# Antibody Fv design against a Serratia ribonuclease domain-containing protein

Target sequence: MPPKEMKELHKTVDNIKLNRPAYARDGIEFENSYRISPNSQRLDTGSGPYREWTVKTPGVGNRGTRRIVVDKATGKAYYSHDHYDSFIEIDLSGWK

Starting Fv, with the heavy chain (HC) and light chain (LC) each numbered sequentially: VH: EVQLVQSGAEVKKPGSSVKVSCKASGGTFDDYVISWVRQAPGQGLEWMGGILLLDGKTNYAQKFQGRVTITADESTSTAYMELSSLRSEDTAVYYCARSDSSGNSFVFDSWGQGTLVTVSS VL: NFMLTQPHSVSESPGKTVTISCTRSSGSISGDYVYWYQQRPGSAPTTVIYRNSERPSGVPDRFSGSIDSSSNSASLTISGLKTEDEADYYCQSPGYGNNPYVFGGGTKLTVL

This is the structural model for those sequences.
Amino acid sequence: MPPKEMKELHKTVDNIKLNRPAYARDGIEFENSYRISPNSQRLDTGSGPYREWTVKTPGVGNRGTRRIVVDKATGKAYYSHDHYDSFIEIDLSGWK
Amino acid sequence: EVQLVQSGAEVKKPGSSVKVSCKASGGTFDDYVISWVRQAPGQGLEWMGGILLLDGKTNYAQKFQGRVTITADESTSTAYMELSSLRSEDTAVYYCARSDSSGNSFVFDSWGQGTLVTVSS
Amino acid sequence: NFMLTQPHSVSESPGKTVTISCTRSSGSISGDYVYWYQQRPGSAPTTVIYRNSERPSGVPDRFSGSIDSSSNSASLTISGLKTEDEADYYCQSPGYGNNPYVFGGGTKLTVL
């Protein structure tokens, strides 16, 4: 991951830990349903509720496609670079 | 409040194409899906396809694959639906509708006024 | 994908209560939210219930939504029926693949 993108990821992790929204839609419920993309995947439907947070895309004037989704039941976090089509589990403690 | 304003009614011959526009005003396009939903006379609602405005990703109902193309122009806040190889059974009112791409992702919270497309020989 | 089945029509007198069902053919009705739309003749649909049971601003509290897991169905209930409630009603739920917006077949409500 490029340094500028990693920096933005860390900012969002800090905002999550502090419950500090940077965008108006940060911290809202993520419904965890299939998305407009026909190949989208769901997170564990037996878990949740899920909350979404914006990761800024450097050089883009809108919210971009990058998000972290947090499972409030387990505390697990998931990163998506593609507007919820795919997720990679991330460790919030390891990010500081 | 977001308003969706569609282009006017069209009369088309079988085998031709139609392109319907849907202009959004009073809101942002970023985090929204614009869908096209049609309704034949006396029939129910049928989702045709949609576009995520943020990145241009599209999805089309299997029934319309190969005949429908959905596009958007962010600079004018306008989405378009083009349906080709028209048949008489394509006679319907075509609605555009907006949904959220994340939070309330699957409610259509705004609808255009509808565009009647009549296909007759 | 699954189907959502609604009765074709229902009717009831002013002041009475009607319930419109929406039965899911596969997978659990409780797995995803259900949304309800009202469509008056000649008009675009409008939302009357979202997220199973929530009312948008401006929708009267005589409209209510519910889920019954045992019958795998959602219901729209309209109490104190008024003649202006005469409309078509559609349920809708998230699907997958090439149909992320699954609609029920629609129910015509007649107020006699």

All structures and effects on binding described here were predicted by a computer model, and none was measured in the laboratory.

## HC CDR3 beside target R25 and E52

The first variant combined HC S102H with HC N104K and was predicted to leave binding about the same, so neither was kept. The histidine preserved the serine's hydrogen bonds to target R25 and E52 and its contact with Y84, while also reaching I28 and F30. The lysine, like the asparagine before it, only grazed target E31. Elsewhere, LC Y33 lost its hydrogen bond to target E29.

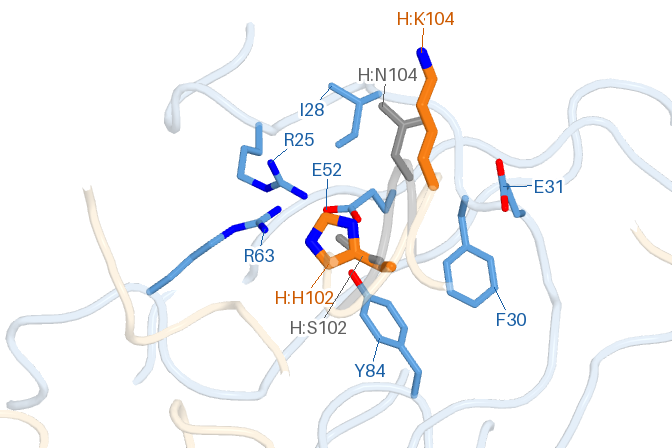
HC S102H and HC N104K near target R25, E31, E52 and Y84, with old side chains in gray, new ones in orange and target residues in blue. Throughout, dashed lines are the polar contacts of just the one model drawn; the discussion ignores those that don't recur across predictions.

HC S102M was predicted to diminish binding relative to the starting design and was dropped. Methionine lay against target R25 and R63 and bonded to Y84 through its backbone, but it could not replace the hydroxyl's hydrogen bonds to R25 and E52. Their loss, along with the bond from LC G31 to target R42, may have outweighed new contacts of HC N104 with target I28 and LC P100 with target I36.

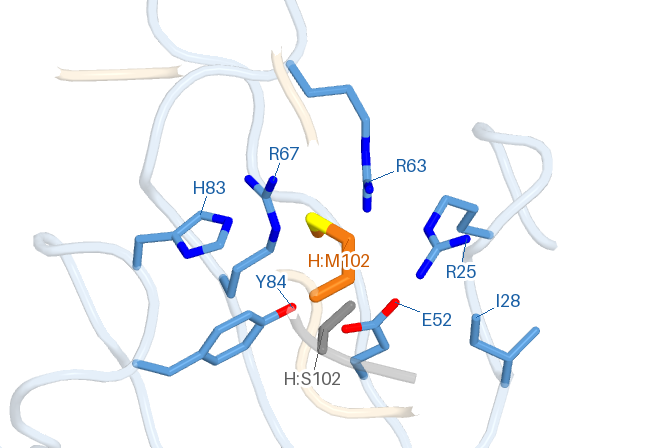
HC S102M among target R25, E52, R63 and Y84.

## HC CDR2, HC CDR3 and the neighboring LC loops

With HC D55Q, predicted binding hardly moved, and the aspartate stayed. Both side chains rested against target T65, which suggests that this contact did not depend on a negative charge.

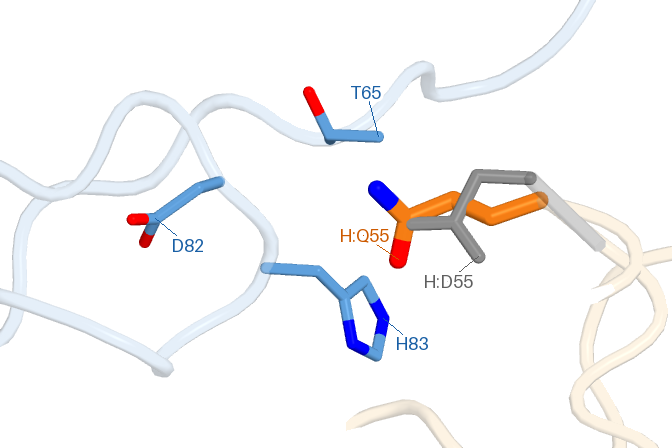
HC D55Q beside target T65, D82 and H83.

Together, HC S105P and LC G31S were predicted to boost binding, and this variant became the best design so far. HC S105 had made a backbone hydrogen bond to target E31, whereas proline, which has no amide hydrogen, leaned on target R35. LC S31 kept the glycine's backbone bond to target R42. HC N104 settled against target E31, while LC Y33 lost its bond to target E29 and LC P94 left target S33. Both mutations restrict backbone freedom and may have steadied their loops, but neither was tested alone.

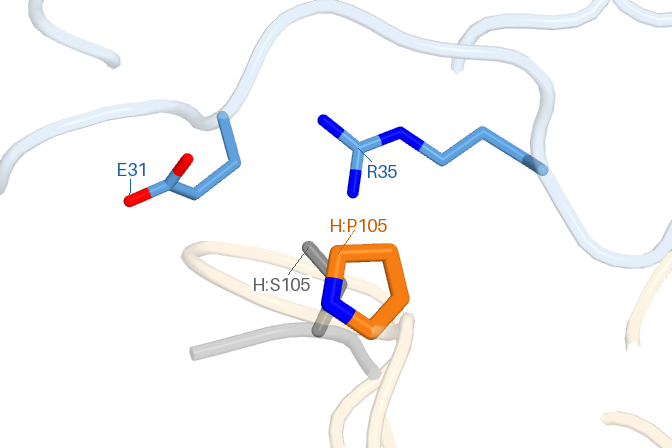
HC S105P with target E31 and R35.

Adding HC L52I and LC N98S to that design made no clear difference to predicted binding, and both were set aside. In HC CDR2, the isoleucine touched target I36 where leucine had touched H83. In LC CDR3, the serine gave up a marginal contact with target P38. HC S102 engaged target R25 and Y84, but HC L54 and HC D55 lost contact with target G64 and T65, respectively, so gains and losses may have canceled.

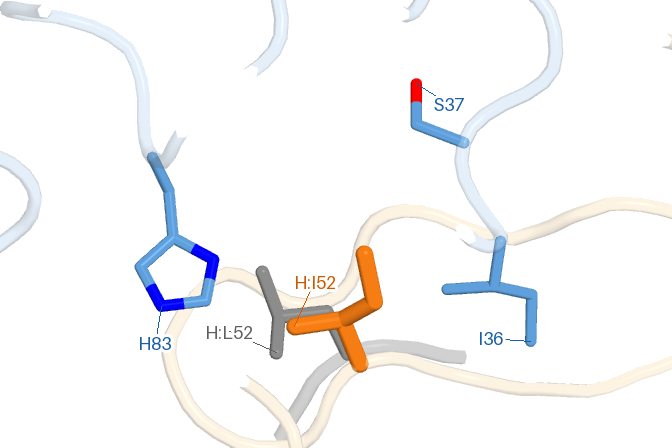
HC L52I near target I36, S37 and H83.

HC S102H, now made alone on the best design so far, was predicted to diminish binding and was not retained. In this background, the serine sat only loosely among the surrounding target residues. Histidine pressed against target R25, E52 and H83, hydrogen-bonded to E52, R63 and Y84, and made a backbone bond to R35. These richer contacts did not explain the result. The earlier, neutral histidine variant had a different background and also carried HC N104K, and either could account for the difference.

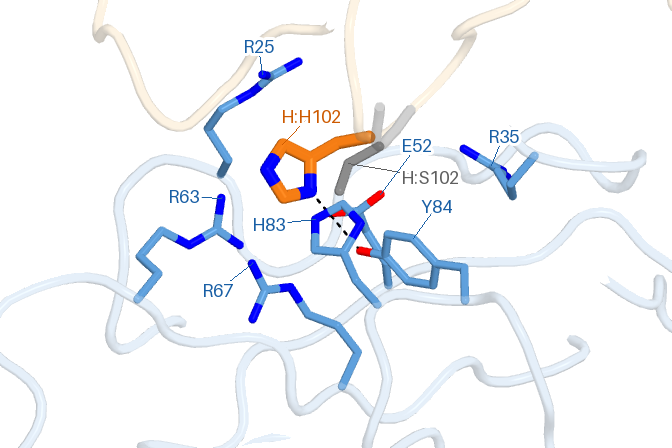
HC S102H surrounded by target R25, R35, E52, R63, H83 and Y84.

Predicted binding stayed level with LC Y33H, so the tyrosine remained in LC CDR1. Both rings lay against target E31, and histidine added a hydrogen bond to it, while HC S102 gained contact with target Y84. An extra hydrogen bond may bring little when its partners must give up bonds to water to form it.

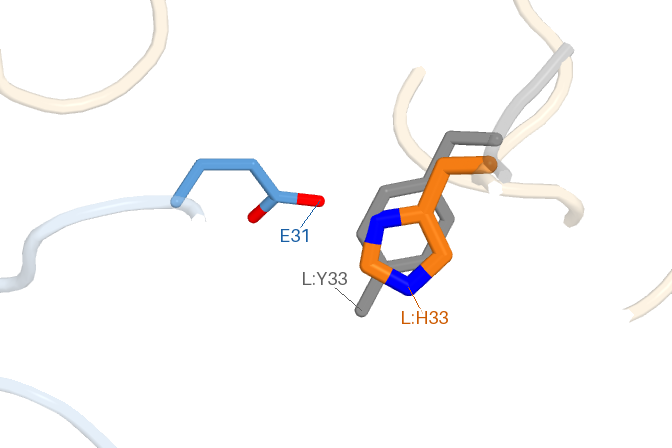
LC Y33H next to target E31.

## The loops facing target E29 and E31

HC G103Y was predicted neither to boost nor to diminish binding and was not carried forward. The glycine's backbone had hydrogen-bonded to the backbone of target E31 and to target E52. Tyrosine instead rested on target E29, and HC S102 took over the backbone pairing with E31, which may have compensated. HC P105 also replaced HC N104 against target E31, and HC D31 drew closer to target R25.

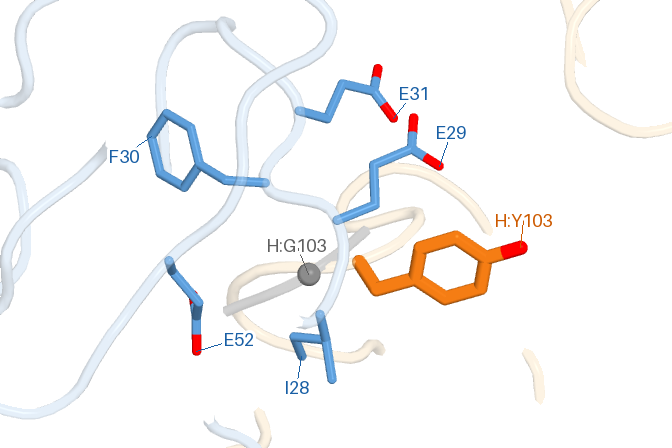
HC G103Y alongside target I28, E29, F30, E31 and E52.

A variant pairing HC G103T with LC S31D left predicted binding essentially unchanged, and neither mutation was adopted. Threonine traded the glycine's bonds for a hydrogen bond to the backbone of target E29, and HC S102 again paired with the backbone of target E31. Despite its complementary charge, LC D31 merely brushed target R42, losing the serine's backbone bond without forming a salt bridge. Its neighbor LC D32 lost a hydrogen bond to target S33.

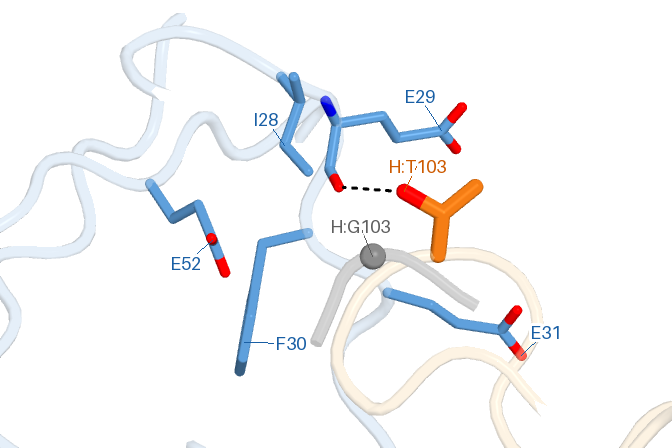
HC G103T with target E29, E31 and E52.

The model predicted that LC R51N would diminish binding, so the arginine was kept. From LC CDR2 it had formed a salt bridge with target E31, whereas the shorter, neutral asparagine found no lasting contact with the target. The backbone bond from LC S31 to target R42 also disappeared. This acidic patch probably favors a positive side chain long enough to reach it.

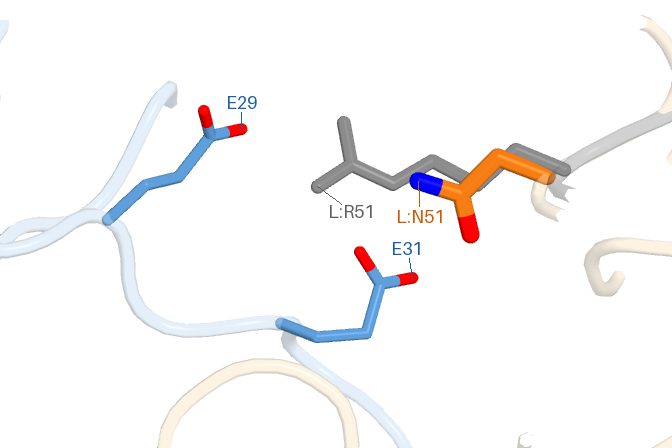
LC R51N opposite target E29 and E31.

HC S101T with HC G103I had little net effect on predicted binding, leaving the best design so far in place. Threonine met target H83, which the serine had only skimmed, and isoleucine exchanged the glycine's backbone bonds for a nonpolar contact with target I28. The backbones of HC S102 and HC N104 bonded to target E31, while HC P105 lost contact with target R35. With every replacement of HC G103, the loop had found another way to hold the target backbone, a plausible reason for its tolerance.

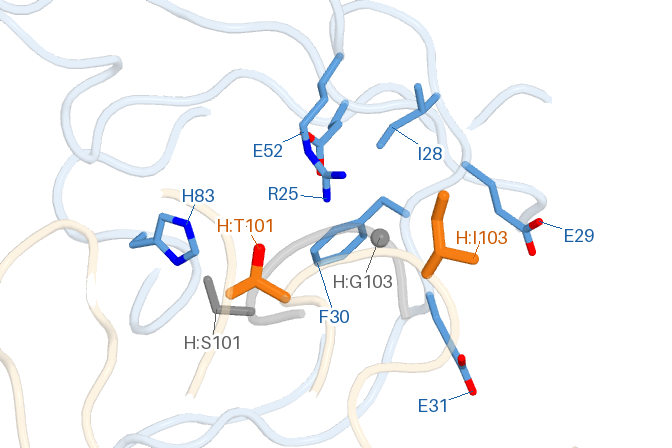
HC S101T and HC G103I near target I28, E31, E52 and H83.

## The HC loops around target R35 and I36

For HC V33I, the prediction was about the same binding as before, and valine was retained. Either residue at this HC CDR1 position made a hydrophobic contact with target I36, and the extra carbon reached no new partner.

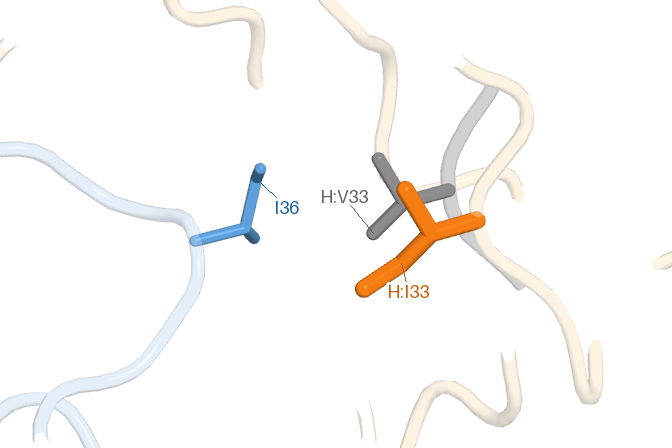
HC V33I beside target I36.

Introducing HC S102Q was predicted to diminish binding, and the variant was discarded. In place of the serine's glancing contacts, glutamine hydrogen-bonded to target R63 and, through its backbone, to R35, while LC S31 lost its bond to target R42. The local contacts offered no clear explanation. Still, neither histidine, methionine nor glutamine had improved on serine, so burying a larger side chain among these charged target residues may cost at least as much as it gains.

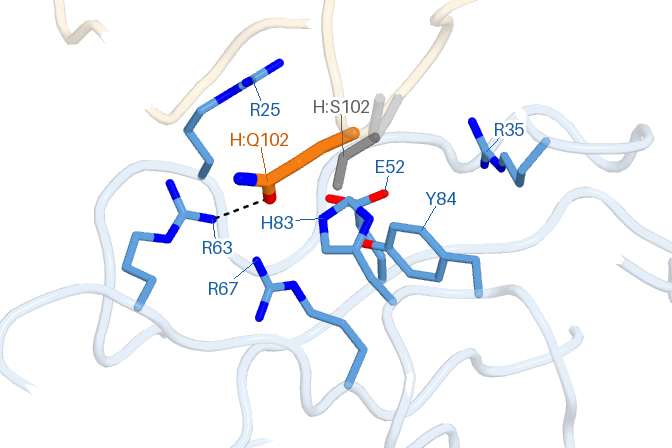
HC S102Q among target R25, R35, E52, R63 and Y84.

The combination of HC N59Q and HC P105N was predicted to diminish binding and went no further. Glutamine still touched target I36 but lacked the asparagine's hydrogen bond to its backbone and the contact with target P38. HC N105 lost the proline's contact with target R35 and scarcely reached E31. In HC CDR2, D55 slipped off target T65 and K57 lost its bond to the backbone of target D82. New contacts from HC Y32 to target R25 and LC P94 to target S33 apparently did not compensate. Either mutation, or both, could have been responsible.

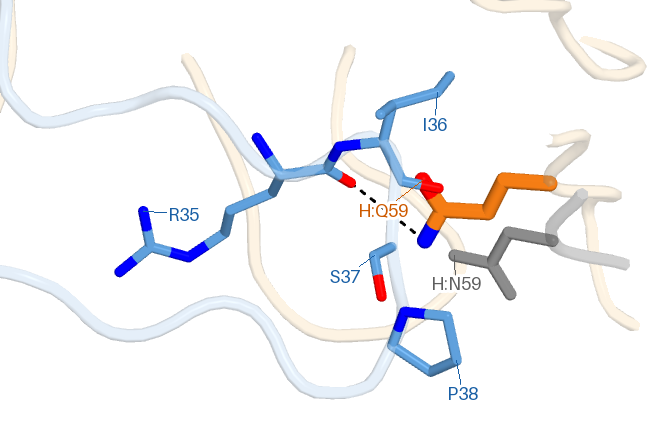
HC N59Q along target R35, I36, S37 and P38.

HC F106G was predicted to boost binding and joined HC S105P and LC G31S in the best design so far. The phenylalanine had lain across target E31, S33, Y34 and R35, whereas glycine made only faint contact with E31. HC P105 gained contact with target E31, but the hydrogen bonds from LC S31 to target R42 and LC D32 to target S33 were lost. The contacts alone did not account for the gain. Removing a bulky ring from a largely polar surface may have relieved crowding, or glycine may have allowed a more relaxed loop.

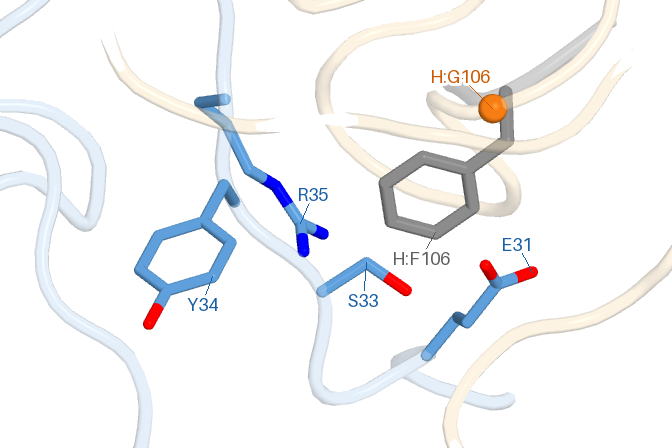
HC F106G facing target E31, S33, Y34 and R35.

## HC CDR2 at the target loop from N62 to T65

Made on that design, HC L54I was predicted to boost binding and was carried forward. Leucine had contacted target G64 and T65. Isoleucine, which branches closer to the backbone, kept G64 and exchanged T65 for N62 and H83, perhaps fitting better between the two target loops. Farther away, HC S102 bonded to target R25 and met Y84, and LC S31 regained its bond to target R42, although HC D31 lost its salt bridge with target R67.

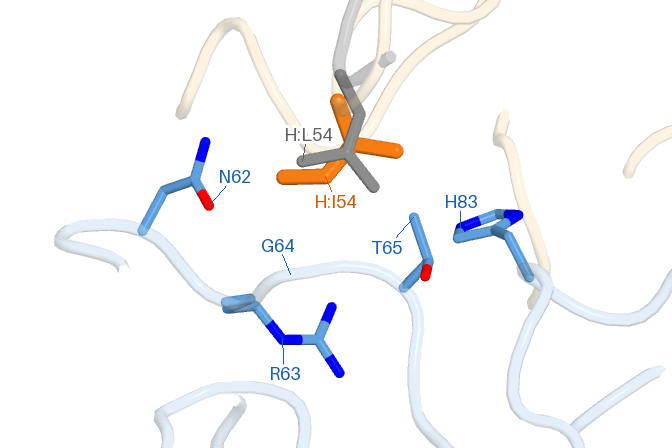
HC L54I near target N62, G64, T65 and H83.

## The interface as a whole

The best design overall carried HC L54I, HC S105P, HC F106G and LC G31S. Together they were predicted to boost binding greatly over the starting design, and the interface was modeled with confidence.

Final sequence: VH: EVQLVQSGAEVKKPGSSVKVSCKASGGTFDDYVISWVRQAPGQGLEWMGGILLIDGKTNYAQKFQGRVTITADESTSTAYMELSSLRSEDTAVYYCARSDSSGNPGVFDSWGQGTLVTVSS VL: NFMLTQPHSVSESPGKTVTISCTRSSGSISSDYVYWYQQRPGSAPTTVIYRNSERPSGVPDRFSGSIDSSSNSASLTISGLKTEDEADYYCQSPGYGNNPYVFGGGTKLTVL

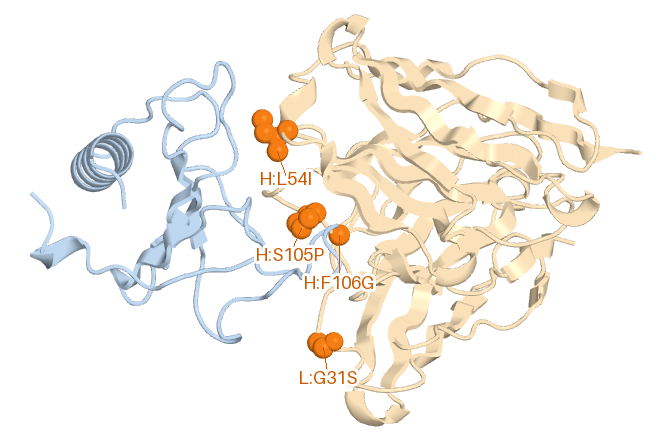
The whole final complex, with the target in pale blue, the binder in pale orange and side chains that differ from the start as orange spheres.

The predictions favored a binder that matched the target's charged patches. The clearest case was the long, positive LC R51 opposite target E29 and E31. HC D31 paired with target R25 and R63, HC D100 with target R25, HC K57 with target D85 and LC D32 with target R42, although these binder positions were never varied. Nonpolar contact came from HC V33, HC W47 and LC P100 around target I36, and from HC L52 and HC I54 at target H83, with isoleucine preferred to leucine at HC 54.

In HC CDR3, the predictions favored compact residues, with a small, polar serine at 102 and glycine at 106, in a loop that paired with the backbone of target E31. Proline at HC 105 was favored in combination with serine at LC 31. HC 33, HC 55, HC 103 and LC 33 tolerated the replacements tried without benefiting from them. The changes to avoid were enlarging HC 102, restoring the ring at HC 106, replacing LC R51 with a short neutral residue, and giving up HC N59 and HC P105 together.